# Varying an antibody Fv against a halobacterial DUF433 protein

The target was a DUF433 domain-containing protein from Halobacteria: MPVVKTDDVLGGDPRLEGRRVSVLHVAELVRTGYSPAYVADQFALSLAEVHEAMAYYYDNPDEMDALRERDAEVEEELRDRSNAPTKPA

The starting Fv, with heavy (HC) and light (LC) chains each numbered sequentially: VH: EVQLVQSGAEVKKPGESLKISCKGSGYTFTYYFIGWVRQMPGKGLEWMGMILAESLLTYYSEKFKVQVTISADKSISTAYLQWSSLKASDTAMYYCARNRLGRPFVYAYWGQGTLVTVSS VL: DIVMTQTPLSLSVTPGQPASISCRSSQSLQDSNDNNFLHWYLQKPGQSPQLLIYEASNRASGVPDRFSGSGSGTDFTLKISRVEAEDVGVYYCMQTMRSIRTFGQGTKVEIK

The two are predicted to dock like this:
């Protein structure tokens, strides 16, 4: 399942092909310790799609950091956790 | 700062249509679910449904799925709750709420509420 | 839908005394990573609801440490170690284990 970018979908952010759900939507939840199955259920995705998003996330760290910094709420969440494990406290 | 500003109070008659709004600001609107919560006079909170604005992925409580329509217009960062034919039993306060990105569906941000009164 | 049952539905407390509210779900709210998708809200008179506790035991930003949450699976408790006048209102538990969310009935806390 490839990751694609389309200017008028999520402002061109990376997403799963055939979905209007971004890699960052999925990756932040899994990274912070929610099970892939729970994330799949919440976004109406397959487990394979969740794992594809995670693969892209880990393969493109600079891009993910840039997207995260663009959204002030995402950046605030990261500061609150300060080098914390991926699972929420 | 994140804000959810709802449309003003409504006084309607049974059988009329209504669309109330929840406008978000201070965040990337398309990344978050917007939920709708009903509170009838003197009663508790009832979750009605939610929408993810970009995908139009929509979930409804069974109680409300044939009574209301939830929609969004990402171009103006606005979610909507709509009735085609109001009933007196729709008299209630209606809240919109948004989750945090890193905490799925925990409603950290709430609108001020829209009071809908339906009477003859 | 997951049914959420709160007890008691009403609680009258002398200021400075503890209070305890129970929330029980009809299905487990715990995922395979041991996250518990149970949250507590307070609605003060005339206000929108506000988040107190998320994921069973985590205090939201700005919530005093006299509020604590505990429990897992189907049984959850909110405790207020010393009730203050500003704690008056209705407390709700809410689950997000399923995409179809549900609230408990609410527990009205009053000062006597």
């Amino acid at each position: 399942m490839p990751v694609v970018k389309t200017d008028d979908v999520l402002g061109g952010d990376p997403r799963l092909e055939g979905r209007r759900v971004s890699v960052l939507h999925v990756a932040e939840l899994v990274r912070t310790g929610y099970s892939p199955a729970y994330v799949a259920d919440q976004f109406a995705l397959s487990l394979a799609e969740v794992h594809e998003a995670m693969a892209y996330y880990y393969d493109n760290p600079d891009e993910m950091d840039a997207l995260r910094e663009r959204d002030a709420e995402v950046e605030e969440e990261l500061r609150d956790r300060s080098n914390a494990p991926t699972k929420p406290a | 700062e994140v804000q959810l500003v709802q449309s003003g109070a409504e006084v309607k008659k049974p059988g009329e249509s209504l669309k109330i709004s929840c406008k978000g600001s201070g965040y990337t609107f398309t990344y978050y679910f917007i939920g709708w919560v009903r509170q009838m006079p003197g009663k508790g909170l009832e979750w009605m449904g939610m929408i993810l604005a970009e995908s139009l992925l929509t979930y409804y409580s069974e109680k409300f799925k044939v009574q209301v329509t939830i929609s969004a217009d990402k171009s103006i960062s606005t979610a909507y709750l709509q009735w085609s034919s109001l009933k007196a039993s729709d008299t209630a306060m209606y809240y919109c709420a948004r989750n945090r990105l890193g905490r799925p569906f925990v409603y950290a941000y709430w609108g001020q509420g829209t009071l809908v009164t339906v009477s003859s | 839908d997951i049914v959420m049952t709160q007890t008691p539905l009403s609680l009258s407390v002398t200021p400075g005394q503890p209070a305890s509210i129970s929330c029980r779900s009809s299905q487990s709210l715990q995922d395979s990573n041991d996250n518990n998708f149970l949250h507590w809200y307070l609605q003060k008179p005339g206000q929108s609801p506000q988040l107190l506790i998320y994921e069973a035991s985590n205090r939201a930003s700005g919530v005093p440490d006299r509020f604590s949450g505990s429990g897992s699976g189907t049984d959850f408790t909110l405790k207020i170690s010393r009730v203050e006048a500003e704690d008056v209102g209705v407390y709700y538990c809410m689950q997000t284990m399923r995409s179809i969310r549900t609230f408990g009935q609410g527990t009205k806390v009053e000062i006597k």

Every structure and every verdict on binding here came from computational prediction, not measurement.

## Trial 1

HC Y31K replaced a tyrosine that lay against target Leu10 and His25 and hydrogen-bonded to Asp13 and His25. The modelled interface improved, and this variant became the template. In a shifted pose, the lysine stayed against target His25 and formed a salt bridge with Asp71, while HC Glu1 and Thr28 gained hydrogen bonds to target Ser82 and Glu75, respectively. A flexible, positive side chain probably suited this acidic stretch.

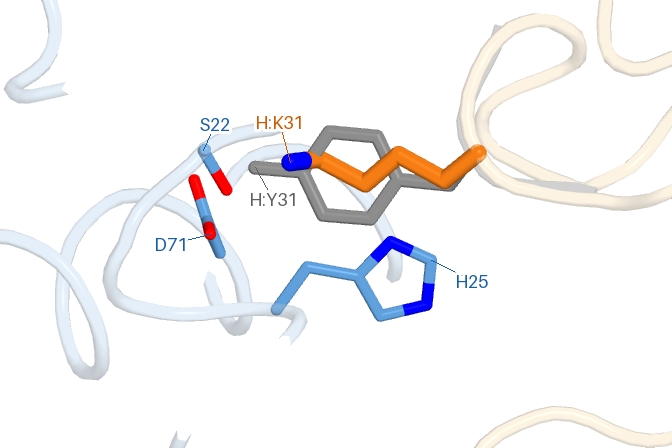
HC Y31K, with the old side chain gray, the new one orange, and target Ser22, His25 and Asp71 blue. In every panel, a dashed line is a polar contact in that particular model; the text follows the consensus of the predictions, so the two can differ.

## Trial 2

Three LC swaps came together: S32Q, R98N and R101S. The serine had grazed target Ser35, LC Arg98 had paired with target Asp41, and LC Arg101 had hydrogen-bonded to target Gln42. The variant was expected to be a much weaker binder. None of the replacements held a contact, and the pose moved, breaking the HC bonds to target Glu75 and Ser82. Losing the arginines was the likeliest cause.

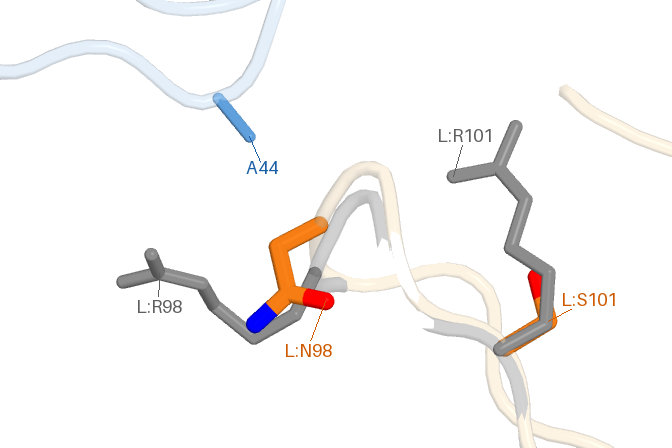
LC R98N and R101S, with target Ala44.

## Trial 3

HC Y32F, F33W and Y59N altered rings that, respectively, brushed target Glu75, rested on Phe43 and hydrogen-bonded to the backbone of Asp41 and Gln42. Predicted binding was about the same, so the template stayed. The new residues made glancing contact at most, but the pose shifted and HC Leu52 and Glu54 reached target His25, perhaps offsetting lost packing around Phe43.

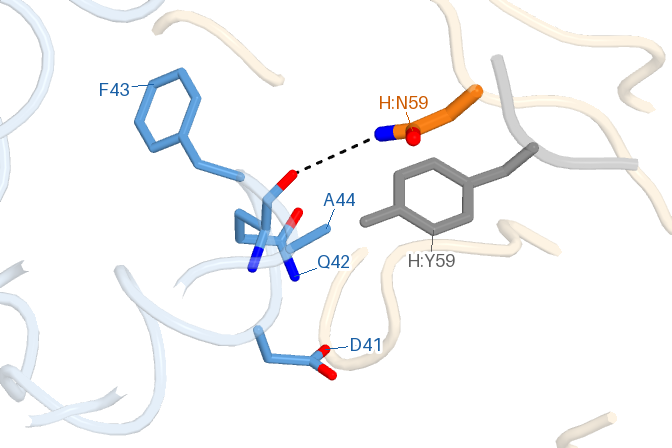
HC Y59N beside target Asp41, Gln42, Phe43 and Ala44.

## Trial 4

HC E54H changed a glutamate lying against target Leu10. With it came LC F37M, at a ring contacting target Tyr34 and Tyr38, and LC R101S, at the partner of target Gln42. The modelled interface deteriorated sharply. The Fv could not be placed reliably, leaving no new contacts to interpret, though this was another heavy loss involving LC Arg101.

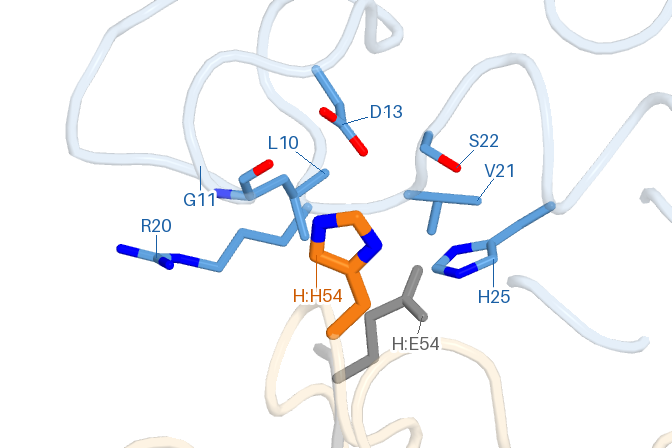
HC E54H, with target residues including Leu10, Arg20 and His25.

## Trial 5

HC Y59N and P104R were combined with LC R101G. The tyrosine had bonded to the backbone of target Asp41 and Gln42, the proline had leaned on Tyr34, and the arginine had bonded to Gln42. A far weaker binder was predicted, with no trustworthy pose. Since HC Y59N had been tolerated in trial 3, suspicion fell more on the other two swaps.

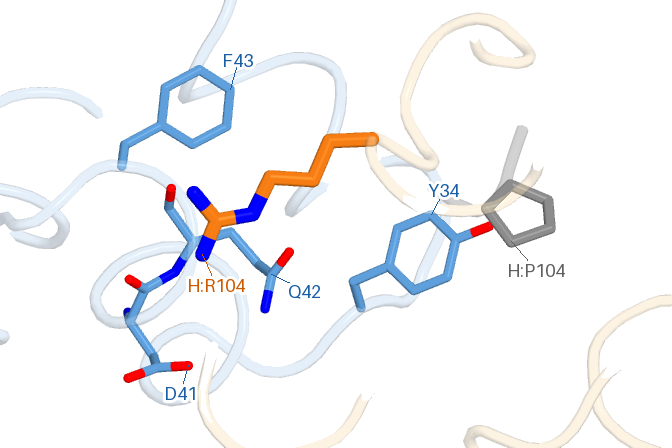
HC P104R, overlaid on the template's pose, with target Tyr34, Asp41, Gln42 and Phe43.

## Trial 6

This trial joined HC G26D and L57W with LC F37S. The glycine had skimmed the target helix from Glu75 to Ser82, the leucine had touched target Phe43 and Ala44, and the phenylalanine had met Tyr34 and Tyr38. The modelled interface deteriorated badly. HC Asp26 contacted target Leu78, HC Trp57 kept only target Ala44, and LC Ser37 hydrogen-bonded to target Tyr38. HC Thr28 also let go of target Glu75. Lost aromatic packing and an acid placed near that glutamate were both plausible causes.

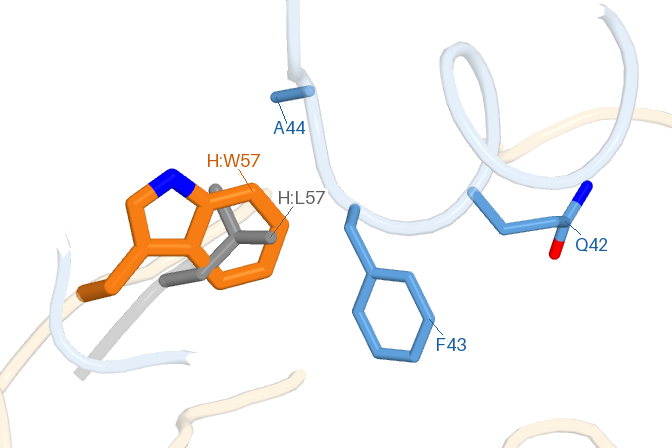
HC L57W near target Gln42, Phe43 and Ala44.

## Trial 7

HC L101Y, alone, replaced a CDR-H3 leucine that only brushed target His25. The modelled interface held level, and the swap was not kept. The tyrosine merely grazed target Arg79, apparently trading one marginal contact for another.

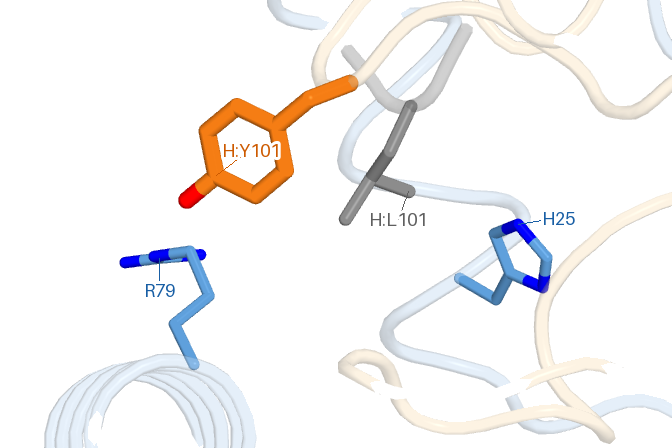
HC L101Y with target His25 and Arg79.

## Trial 8

In the same loop, HC P104V replaced the proline resting on target Tyr34. Expected binding hardly moved, and the template was retained. Valine found no lasting partner, suggesting that neither the proline's contact nor its rigid ring mattered much.

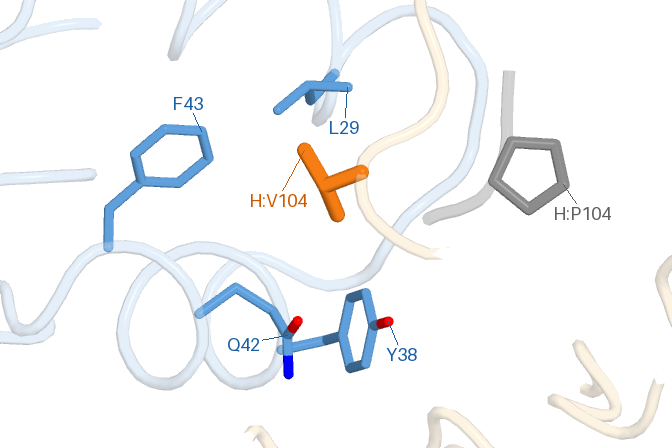
HC P104V with target Leu29, Tyr38, Gln42 and Phe43.

## Trial 9

LC N35Y changed a CDR-L1 asparagine that hydrogen-bonded to the backbone of target Gly33 and lay against Tyr34. This was expected to be a weaker binder. The tyrosine bonded to the backbone of target Thr32 and covered Gly33 and Tyr34, but LC Asp31 lost its bond to the target Ser35 backbone, and LC Glu55 its packing against target Tyr34. The larger ring probably disturbed its neighbours.

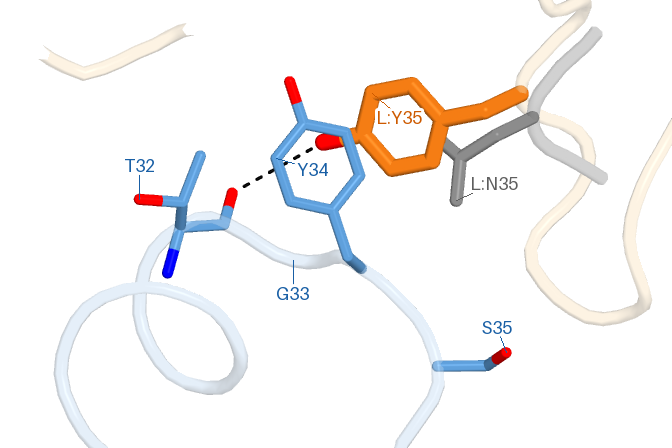
LC N35Y alongside target Thr32, Gly33, Tyr34 and Ser35.

## Trial 10

HC S55A, LC S32E and LC S99T replaced three serines, which respectively contacted target Arg20, grazed Ser35 and hydrogen-bonded to the Asp41 backbone. The modelled interface improved, and all three swaps entered the template. The alanine stayed against target Arg20, the glutamate settled onto Ser35, and the threonine fitted against Asp41 and Gln42. Closer packing may have outweighed the hydrogen bonds lost, though no swap could be credited individually.

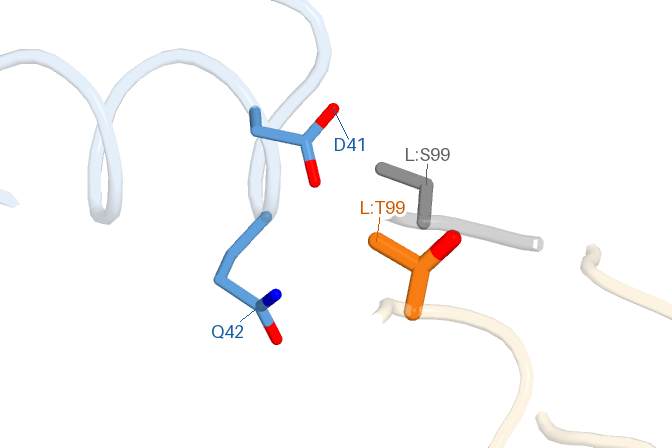
LC S99T beside target Asp41 and Gln42.

## Trial 11

HC R100G and L101Y came with the reversal LC T99S. The arginine had salt-bridged to target Glu75 and touched Leu78. The leucine by now contacted target His25 and Asp71, its backbone bonding to Glu75, and the threonine lay against Asp41 and Gln42.

The variant was expected to be a stronger binder and became the template. HC Gly100 made no stable contact and LC Ser99 only faint ones, but HC Tyr101 lay against target His25 and Glu28 and hydrogen-bonded with His25. HC Tyr32 closed onto target Glu75, and HC Glu1 gained bonds to target Arg79 and Asn83. The same tyrosine swap had been neutral in trial 7, so the neighbouring glycine may have freed the loop to seat the ring.

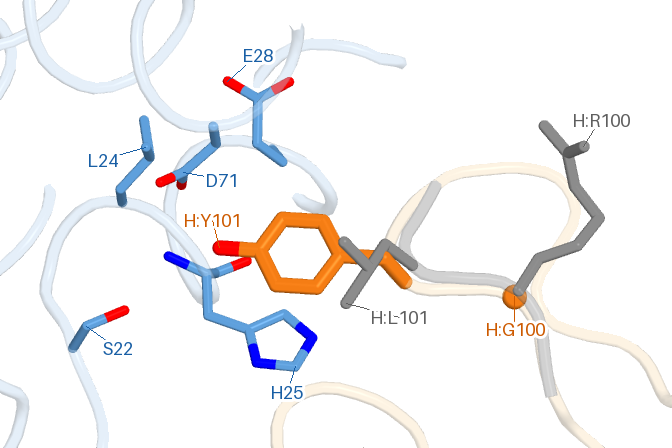
HC R100G and L101Y with target Ser22, Leu24, His25, Glu28 and Asp71.

## Trial 12

HC L52D changed a leucine on target Phe43, LC E32K a glutamate skimming target Ser35 and Ala37, and LC F37R the ring against target Tyr34 and Tyr38. The modelled interface deteriorated severely, and no dependable pose emerged. Putting charges against aromatic surfaces may have been costly, but there were no contacts to confirm it.

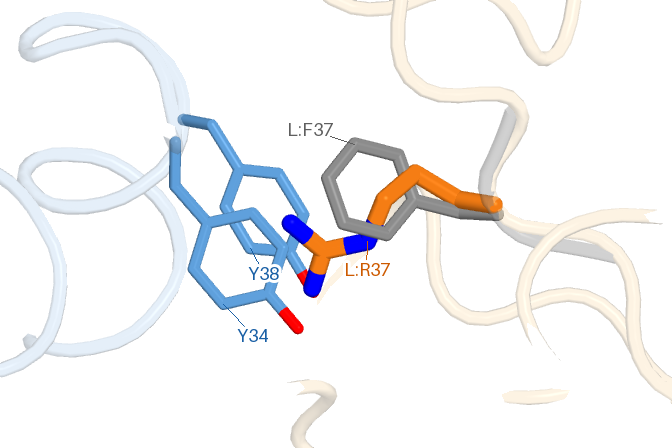
LC F37R, overlaid on the template's pose, with target Tyr34 and Tyr38.

## Trial 13

HC Y27K replaced a CDR-H1 tyrosine in only light contact with target Glu75 and Leu78. The prediction was for a much weaker binder. The lysine still grazed target Leu78, so direct contacts explained little. However, HC Thr28, Tyr59 and Tyr101 each lost hydrogen bonding, hinting that the ring had supported the loop's shape and the wider fit.

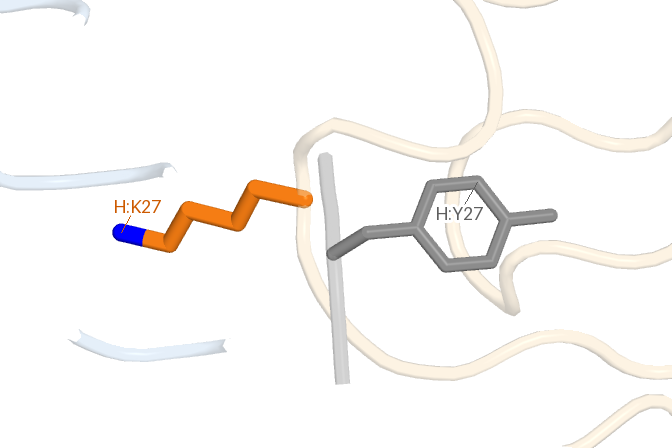
HC Y27K, with no target residue near enough to draw.

## Trial 14

HC L56E accompanied LC T96S and S99T. The leucine had rested on target Arg20, the threonine's backbone had bonded to Tyr38, and the serine had brushed Asp41 and Gln42. The modelled interface deteriorated. HC Glu56 gained a salt bridge to target Arg20, LC Ser96 kept the backbone bond, and LC Thr99 packed more closely. Yet HC Tyr101 loosened from target His25 and Glu28, and HC Tyr59 from target Asp41, which possibly outweighed those gains.

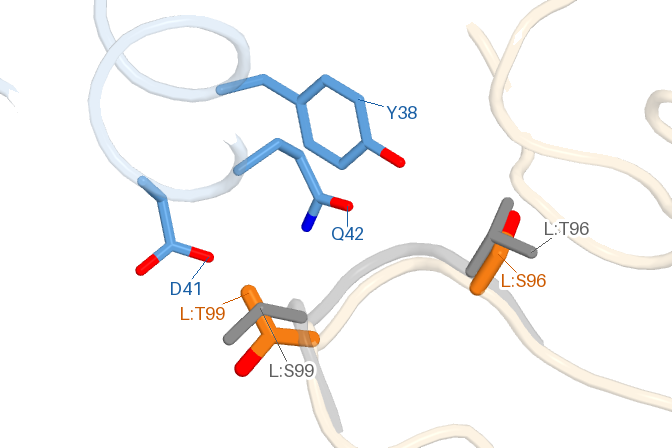
LC T96S and S99T near target Tyr38, Asp41 and Gln42.

## Trial 15

HC F105W enlarged a CDR-H3 ring nestled among target Leu29, Tyr34, Tyr38, Gln42 and Phe43, with a backbone bond to Tyr34. A much weaker binder was expected. Tryptophan kept most of these neighbours but lost target Phe43 and the backbone bond, while HC Tyr101 lost its packing against target His25 and Glu28. The pocket seemed too tight to take an indole without rearranging the loop.

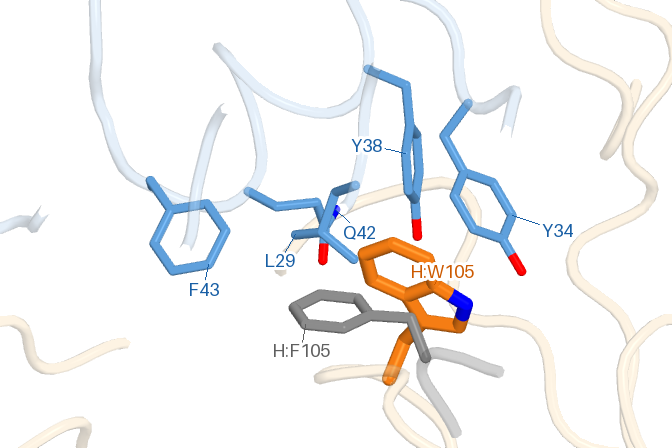
HC F105W among target Leu29, Tyr34, Tyr38, Gln42 and Phe43.

## Trial 16

HC R103Y was combined with LC N33S and F37W. The arginine had bonded to the target Thr32 backbone and lain along Tyr34, the asparagine had bonded to the Gly33 backbone and touched Ser35, and the phenylalanine had contacted Tyr34 and Tyr38. The modelled interface deteriorated greatly. LC Trp37 kept both target tyrosines, but HC Tyr103 disengaged and LC Ser33 only skimmed target Ser35. Losing the bonds to the target backbone probably contributed, as did a loosened HC Tyr101.

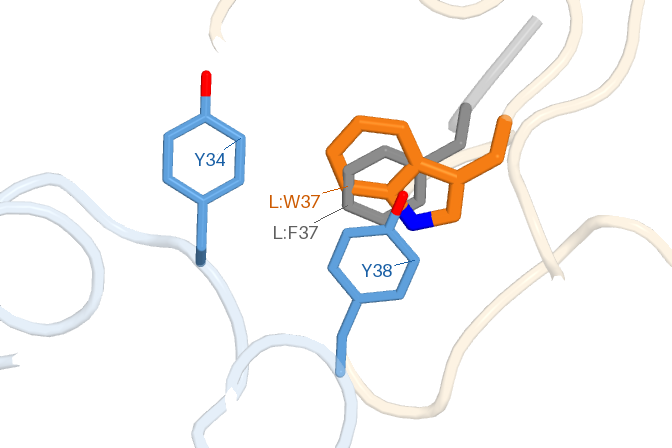
LC F37W with target Tyr34 and Tyr38.

## Trial 17

HC Y32I replaced a tyrosine that lay against target Glu75 and hydrogen-bonded to it. The variant was expected to be a far weaker binder. Isoleucine held no contact, and HC Thr28 also lost its bonds to target Glu75. Phenylalanine had been tolerated here in trial 3, albeit with other swaps on an earlier template, so the flat ring may have mattered more than the hydroxyl.

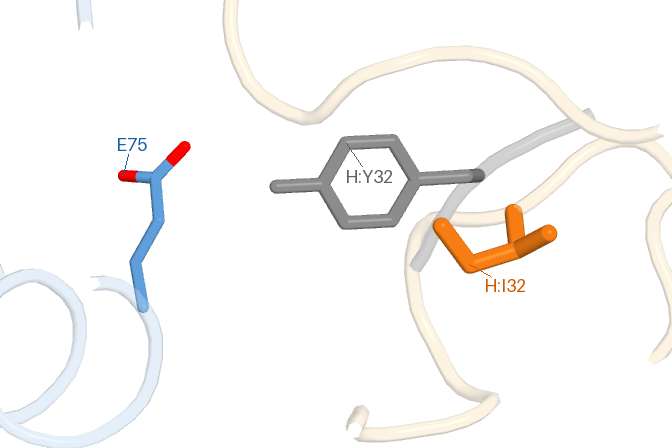
HC Y32I with target Glu75.

## The best design and what the target favored

The trial 11 variant ranked highest and was predicted to be a far stronger binder than the start. It carried HC Y31K, S55A, R100G and L101Y, plus LC S32E.

Its sequence: VH: EVQLVQSGAEVKKPGESLKISCKGSGYTFTKYFIGWVRQMPGKGLEWMGMILAEALLTYYSEKFKVQVTISADKSISTAYLQWSSLKASDTAMYYCARNGYGRPFVYAYWGQGTLVTVSS VL: DIVMTQTPLSLSVTPGQPASISCRSSQSLQDENDNNFLHWYLQKPGQSPQLLIYEASNRASGVPDRFSGSGSGTDFTLKISRVEAEDVGVYYCMQTMRSIRTFGQGTKVEIK

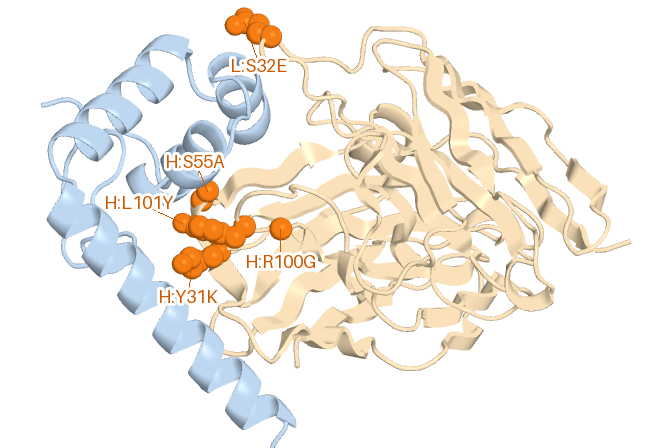
The final complex, with the target pale blue, the binder pale orange and side chains that differ from the start as orange spheres.

The predictions favored well-fitted hydrophobic side chains against target Leu29, Tyr34, Tyr38 and Phe43. HC Phe105 was central, flanked by LC Phe37 and HC Leu52. Around that core they favored polar partners: LC Asn33, LC Asn35 and HC Arg103 for the target backbone at Thr32 and Gly33, and LC Arg98 and Arg101 for target Asp41 and Gln42. Of these, only HC Phe105 and LC Asn35 were tested alone.

Along the target's acidic helix, the models preferred HC Lys31 opposite target Asp71 and HC Thr28 bonded to target Glu75, with aromatic rings at HC positions 27 and 32. Target His25 and Glu28 were best served by HC Tyr101, in a design that also had HC Gly100.

The predictions argued against enlarging HC Phe105 or LC Asn35 and against removing those two CDR-H1 rings. Every combination that replaced LC Phe37 or Arg101 also fared badly. A new salt bridge or hydrogen bond was no guarantee of stronger predicted binding when established contacts loosened elsewhere.